The target is a pyrin domain-containing protein from Pomacentridae, possibly just one domain of it: MTTPKEILLRTLEELGKEEFDKFKWYLNQEGVLEDFKSIPKSRLEDANRVNTVDQMVQINGTTNAIKVTEKVLMKMNKIELVRKISRTIKECTGK

The starting binder is a nanobody, numbered sequentially along its chain: QVQLVESGGGLVQPGRSLRLSCAASGYTLSDSLVAWYRQAPGKQRELVASIFTLGHTVYADSVKGRFTISRDNGKNTVYLQMNSLKPEDTAVYYCNVIDNDYWGQGTQVTVSS

Structure prediction before any mutation:
């Protein structure tokens, strides 16, 4: 059974270094995450993908971490990755 | 056969409002990731707003606070409420089901004195 954290991790692993750094930058942007809690820069600097997933879930909870990820990827115009995470979430919640 | 039909476009004066509709046939929108895109002449198509299956939304910075995307599952329709329209909003607006990459044919919005 694939967990939500594993889905999020696989999603972030699809990002190259520059894209992942930009993803983390968005997680700190209050204006982008207005409906969700932004993540302080101190928790994100030097965070790898595993640490970042843990921070998203710790700060916002599992469901909101998924929403935040989809929102940020959409802002980054990563449409194929948005499709992939949306499909994967649907498949896992049907179990 | 899937069809997306946009409606509600037109010519309006700056500062006015329009509501665009995207109605689907042959496809159920309630569990879909739906977006509105727009394209002005000579420009690239750009995201305006999207609504995700879990209900959260994304807006382009240029429309945030003025536009609202919403979904009415009972009518199998997604809306874009466009308030405080500016000449810069002039474009063809397209509905897109991101999941399957379905597109409507677009509806023209013109904001002009």
């Amino acid at each position: 059974m694939t967990t939500p954290k594993e889905i999020l991790l696989r999603t972030l692993e699809e990002l190259g270094k520059e894209e992942f750094d930009k993803f983390k930058w968005y997680l700190n942007q209050e204006g982008v995450l207005e409906d969700f809690k932004s993540i302080p820069k101190s928790r994100l600097e030097d965070a790898n993908r595993v640490n970042t997933v843990d921070q998203m879930v710790q700060i916002n909870g599992t469901t909101n971490a998924i929403k935040v990820t989809e929102k940020v990827l959409m802002k980054m115009n990563k449409i194929e990755l948005v499709r992939k995470i949306s499909r994967t979430i649907k498949e896992c919640t049907g179990k | 056969q899937v069809q997306l039909v946009e409606s509600g476009g037109g010519l309006v004066q700056p500062g006015r409002s329009l509501r665009l509709s995207c109605a689907a046939s042959g496809y159920t929108l309630s569990d879909s990731l739906v977006a509105w895109y727009r394209q002005a002449p000579g420009k690239q198509r750009e995201l305006v707003a999207s609504i995700f299956t879990l209900g959260h939304t994304v807006y382009a910075d240029s429309v945030k606070g003025r536009f609202t995307i919403s979904r009415d599952n009972g009518k199998n329709t997604v809306y874009l409420q466009m308030n405080s329209l500016k000449p810069e909003d002039t474009a063809v607006y397209y509905c897109n089901v991101i999941d399957n990459d379905y597109w409507g044919q677009g509806t023209q919005v013109t904001v002009s004195s």

All structures and binding effects described here come from computation, not from experiment.

## Variant 1: A35V/L54E/H56D

In the binder's CDR2, L54 and H56 both rest against target K67, and H56 also hydrogen bonds to that lysine's backbone and to target E70. A35, in CDR1, has no consistent contact.

The three changes together are predicted to be severely damaging. D56 forms a salt bridge with target K71, E54 stays beside K67, and V35 grazes M74. But the pose shifts, and H56's hydrogen bonds disappear along with backbone bonds from binder D31, T57 and Y59. The new charge pair probably cannot repay those losses.

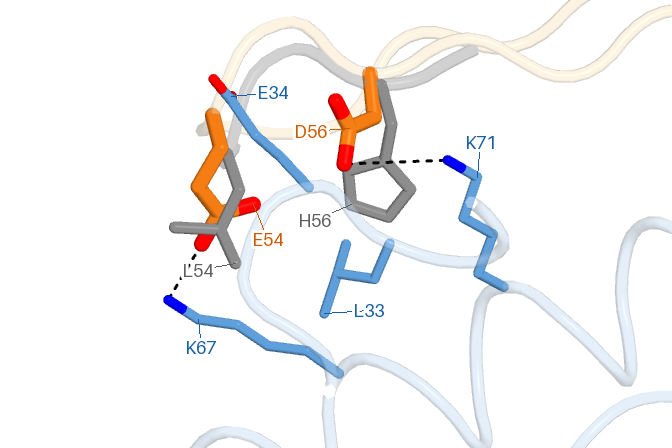
H56D and L54E near target L33, E34, K67 and K71, with the old binder laid onto the new pose, old side chains gray, new ones orange and target residues blue. Each close-up shows one of several predicted models, with close polar atoms joined by dashes; the text goes by what most predictions agree on, which may be fewer bonds.

## Variant 2: D99N

D99, in CDR3, forms a salt bridge with target K90. Asparagine has a similar shape but no charge.

The change is predicted to be tolerated, with no clear gain or loss. N99 only brushes target R83 and S86, so the salt bridge appears dispensable. The starting design remains the running best.

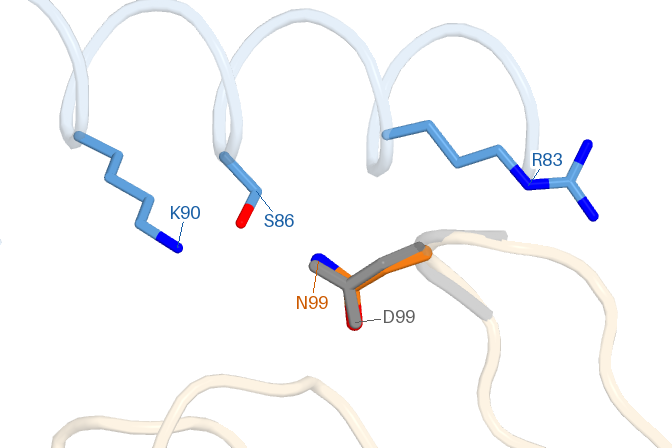
D99N with target R83, S86 and K90.

## Variant 3: S50D/T53N/I98V

In CDR2, S50 lightly touches target M74 and T53 lightly touches K90. CDR3's I98 lies against M74 and makes a backbone hydrogen bond to target R83.

The modelled interface deteriorates sharply, leaving no reliable binding pose. Putting a charge beside the hydrophobic methionine while shortening a side chain that covers it could be costly, but the individual effects cannot be separated.

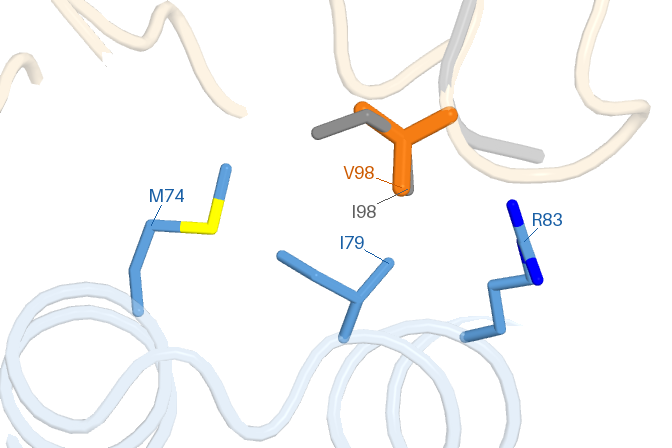
I98V with target M74, I79 and R83, the variant laid onto the earlier design's pose.

## Variant 4: I98P

Here I98 changes alone. Its side chain meets target M74, while its backbone bonds to R83.

Proline is predicted to destabilize the complex greatly, and no dependable pose emerges. It lacks a backbone NH and restricts the chain's geometry, so it may disrupt both the hydrogen bond and the shape of this short CDR3.

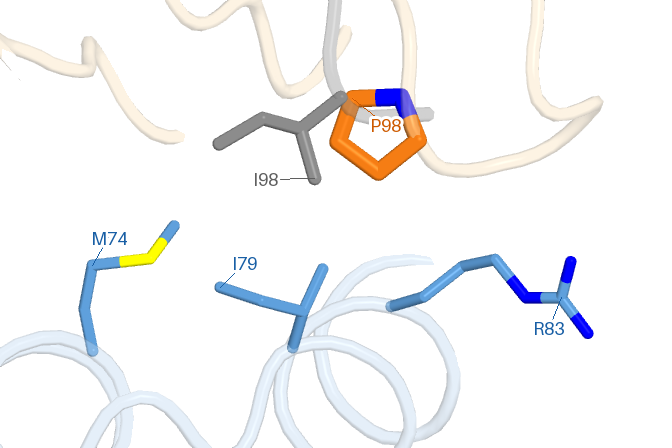
I98P with target M74, I79 and R83.

## Variant 5: F52I

The ring of F52, in CDR2, sits against target E70, M74 and V82. Isoleucine is also hydrophobic, but smaller and branched.

This swap is expected to reduce affinity substantially. I52 contacts E70, K71 and M74 but does not reach V82, and nearby H56 and T57 lose their hydrogen bonds to the target. Hydrophobicity alone seems insufficient: the flat ring probably helps seat the whole loop.

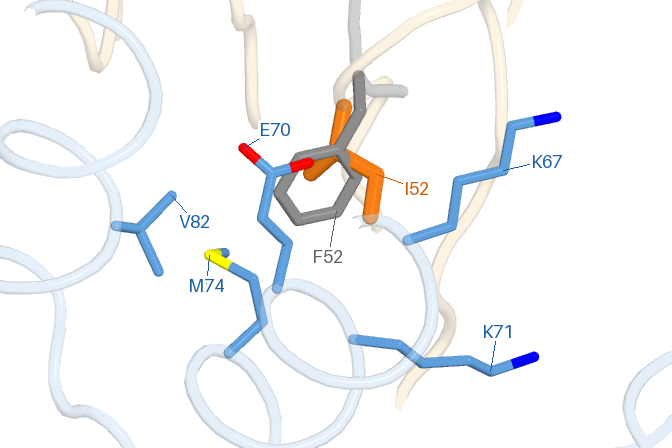
F52I with target K67, E70, K71, M74 and V82.

## Variant 6: L33F/A35S/F52H

In CDR1, L33 just reaches target V82 and A35 has no regular partner. F52 covers target E70, M74 and V82.

The combination is predicted to be highly damaging, and the binder finds no convincing placement. Histidine may be too polar for the methionine and valine, or the bulkier F33 may crowd the site.

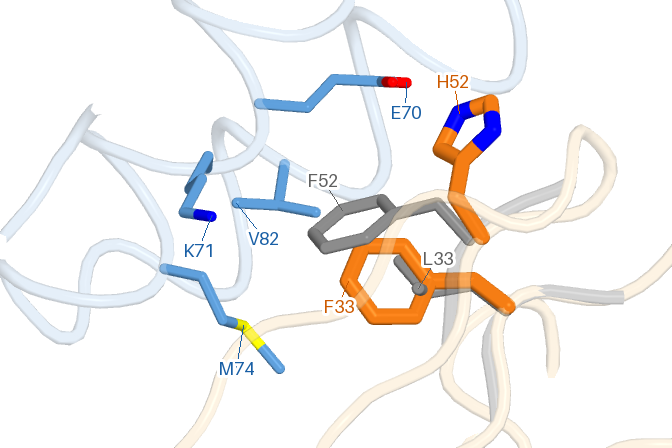
F52H and L33F with target E70, K71, M74 and V82, the variant laid onto the earlier design's pose.

## Variant 7: D31S/F52W/Y59F

D31, in CDR1, and Y59, in CDR2, make backbone hydrogen bonds to target K90 and K75, respectively. F52 lies on the patch around target M74.

These changes are predicted to destabilize the complex severely, with no trustworthy pose. Backbone bonds can in principle survive a side-chain swap, which makes the larger tryptophan a plausible suspect, though it is not tested alone.

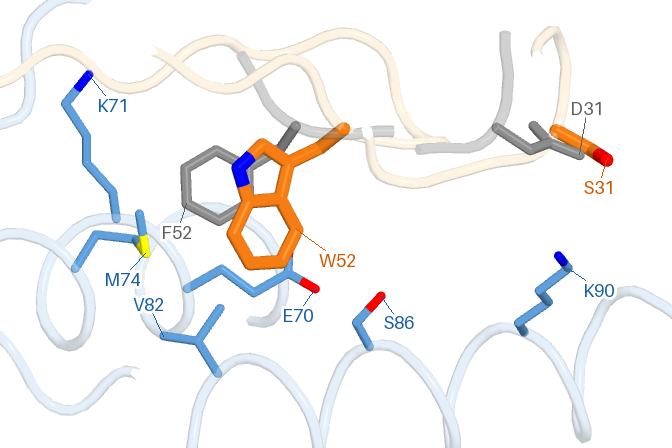
F52W and D31S with target E70, K71, M74, V82, S86 and K90.

## Variant 8: D101I

D101, in CDR3, forms a salt bridge with target R83.

With isoleucine here, the modelled interface deteriorates so far that no pose is reliable. A branched hydrocarbon offers the arginine's charged tip neither an opposite charge nor a hydrogen bond acceptor, which likely explains the loss.

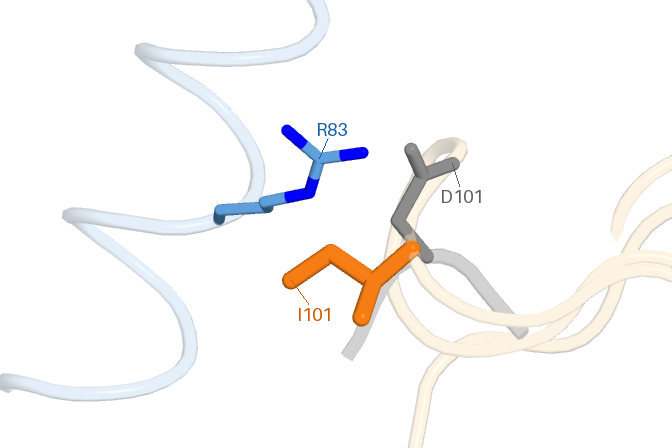
D101I with target R83, the variant laid onto the earlier design's pose.

## Variant 9: L33T

L33 of the binder makes only glancing contact with target V82. Threonine is shorter and carries a hydroxyl.

The change is expected to enhance affinity. T33 hydrogen bonds to target S86, as binder D99 now does too. F52 gains contact with target K71 and I98 with I79, although T57 loses its backbone bond to K71. A small polar side chain apparently suits the serine better than a loosely fitting leucine. This variant becomes the running best.

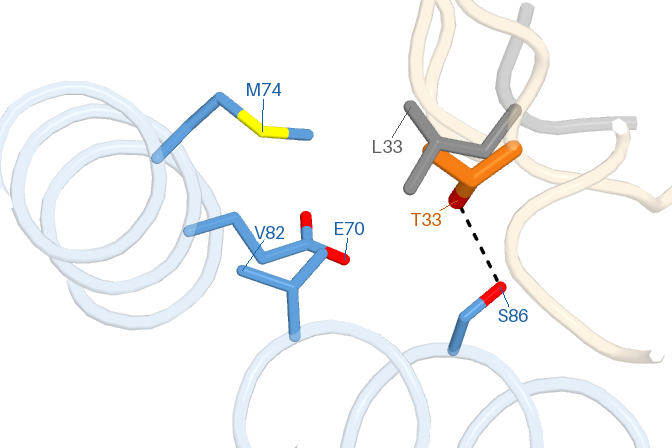
L33T with target E70, M74, V82 and S86.

## Variant 10: D101A

In the new running best, D101 lies along target R83 and keeps its salt bridge. Alanine trims it to a methyl group.

This is predicted to be damaging. A101 scarcely reaches the arginine. Since both a small and a large nonpolar residue fare poorly here, the missing polar interaction is a likelier cause than bulk alone.

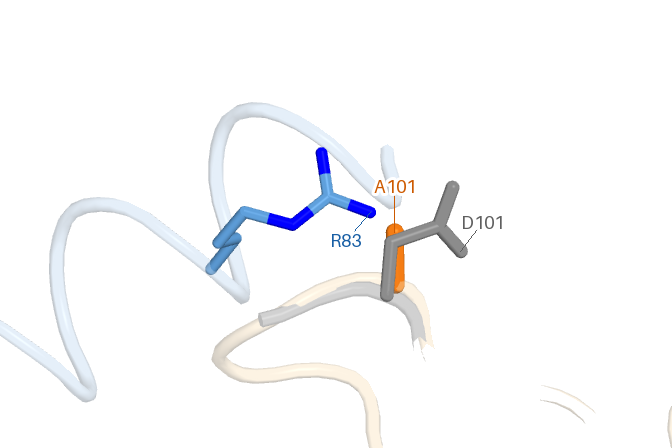
D101A with target R83.

## Variant 11: V58Y/D99E/D101N

V58, in CDR2, contacts target K71, M74 and K75. D99 hydrogen bonds to target S86, makes a backbone bond to R87 and pairs with K90, while D101 pairs with R83.

Together the changes are predicted to be advantageous. Y58 lies against M74 and K75. E99 retains the bonds to S86 and R87 and nestles against both, while binder D31 takes over the salt bridge to K90 and T57 regains its bond to K71. N101 hydrogen bonds to R83, suggesting that a neutral polar partner can suffice there. No one change can be credited, and all three enter the running best.

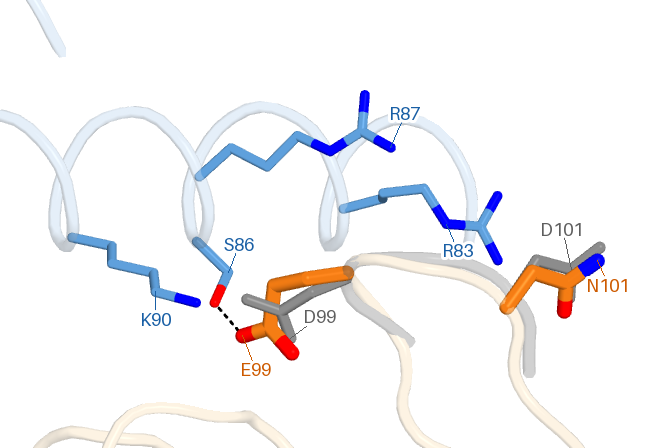
D99E and D101N with target R83, S86, R87 and K90.

## Variant 12: F52Y

F52 now rests against target E70, K71 and M74. Tyrosine adds only a hydroxyl to its ring.

The addition is predicted to destabilize the complex markedly. Y52 still meets E70 and M74 but loses K71, as does the backbone of binder T57. These modest differences do not fully explain so large an effect; the hydroxyl may lack room or a good partner.

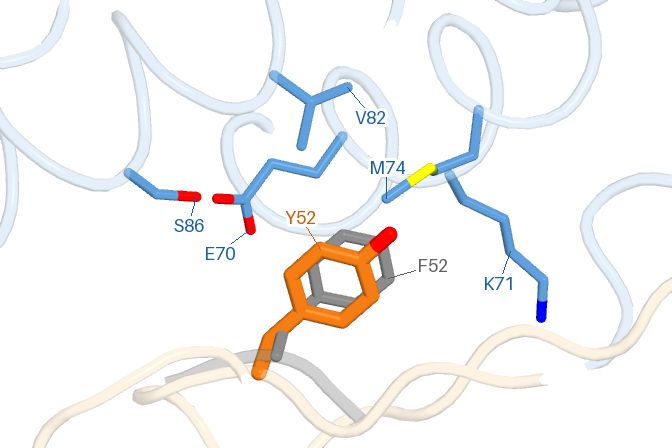
F52Y with target E70, K71, M74, V82 and S86.

## Variant 13: T33S/F52E/Y58W

T33 hydrogen bonds to target S86. F52 and Y58 share target M74, with F52 also touching E70 and K71, and Y58 touching K75.

A steep reduction in affinity is expected, and no credible pose is found. Glutamate at 52 would replace a hydrophobic ring with a negative charge near target E70. That is a plausible cause, although the other changes may contribute.

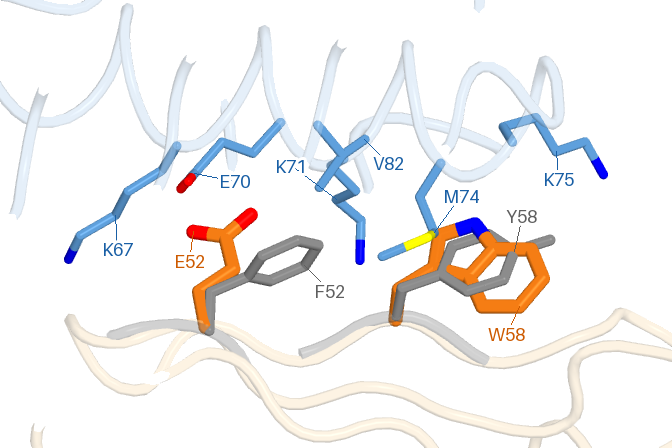
F52E and Y58W with target K67, E70, K71, M74, K75 and V82, the variant laid onto the earlier design's pose.

## Variant 14: S50R

The small S50 only skims target M74. Arginine is much longer and positively charged.

The modelled interface deteriorates badly. R50 makes fuller contact with M74, but framework L47 loses its own. Binder H56 also loses its bond to the backbone of target K67, and framework D61 its salt bridge to K75. The arginine probably wedges into a space too small for it.

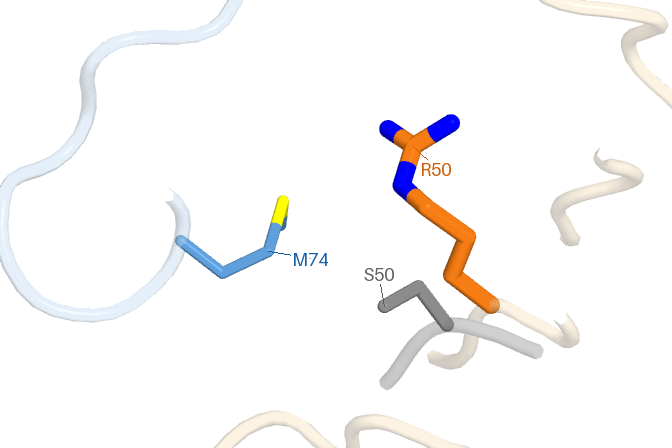
S50R with target M74.

## Variant 15: D31W/T33H/T53Y

D31 touches target K90 and forms a salt bridge with it. T33 bonds to target S86, and T53 is in faint contact with S86 and I89.

This set is predicted to be strongly damaging, despite its new contacts. Y53 meets target I89 and hydrogen bonds to T93, and H33 reaches M74 while still bonding to S86. However, W31 holds K90 only through a backbone bond, and H56 and T57 lose their backbone-mediated bonds to target K67 and K71. The lost charge pair and the added bulk may both matter.

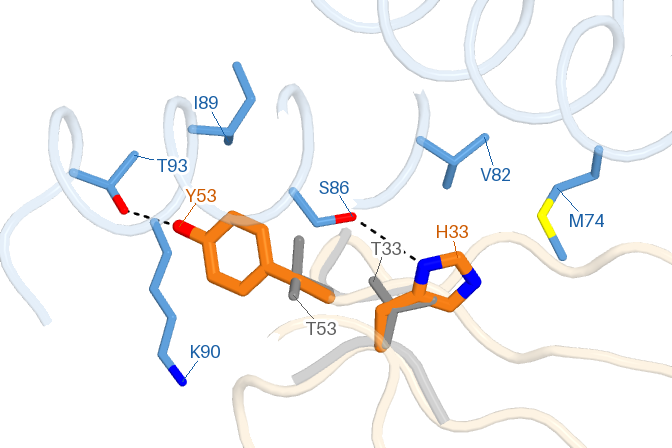
T33H and T53Y with target M74, V82, S86, I89, K90 and T93.

## Variant 16: T53I

T53 sits at the edge of contact with target S86 and I89. Isoleucine keeps its branching but is longer and nonpolar.

The change is predicted to stabilize the complex. I53 fits against S86, I89 and K90, while binder L54 gains contact with I89 and I98 returns to M74. The extra hydrocarbon likely fills a gap beside the target's isoleucine and the nonpolar stem of its lysine. This variant becomes the running best.

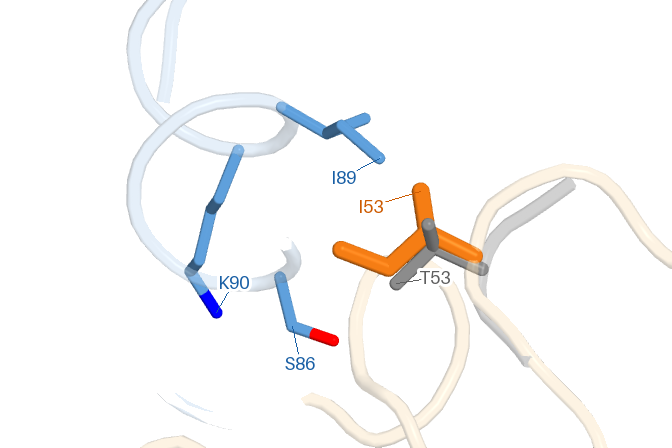
T53I with target S86, I89 and K90.

## What this target wants

The best design overall carries L33T/T53I/V58Y/D99E/D101N. Its interface is confidently modelled, and it is predicted to be far better than the start.

Its sequence is: QVQLVESGGGLVQPGRSLRLSCAASGYTLSDSTVAWYRQAPGKQRELVASIFILGHTYYADSVKGRFTISRDNGKNTVYLQMNSLKPEDTAVYYCNVIENNYWGQGTQVTVSS

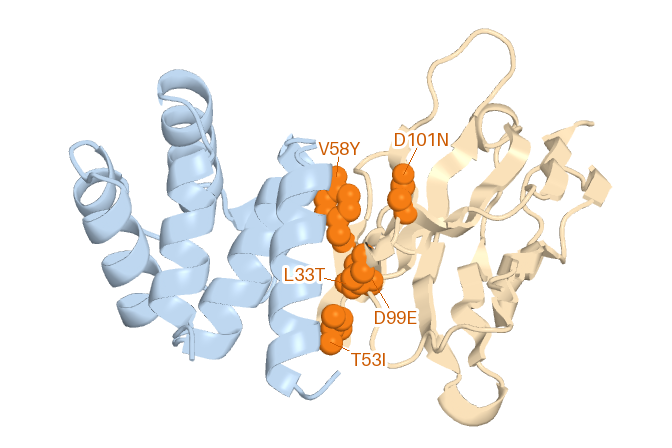
The final complex, with the target pale blue, the binder pale orange and side chains that differ from the start as orange spheres.

The predictions favor hydrophobic cover for target M74, supplied by binder L47, F52, Y58 and I98. Position 52 looks especially strict: every variant that replaces phenylalanine fares much worse, including the single changes to isoleucine and tyrosine. A second nonpolar patch, around target I89, suits isoleucine at 53 alongside L54.

Around these patches, the models favor well-placed polar groups: threonine at 33 for target S86, and aspartate or asparagine at 101 for R83. The final design also pairs binder D31 with target K90, D61 with K75 and K64 with E34, while H56 bonds to E70 and the backbone of K67. Position 99 appears more forgiving, accepting aspartate, asparagine or glutamate.

The predictions argue against proline at 98, nonpolar residues at 101 and a long charged side chain at 50. They also disfavor changes that gain a local contact while unsettling the hydrogen bonds of CDR2, even when the new charge complements this lysine-rich surface.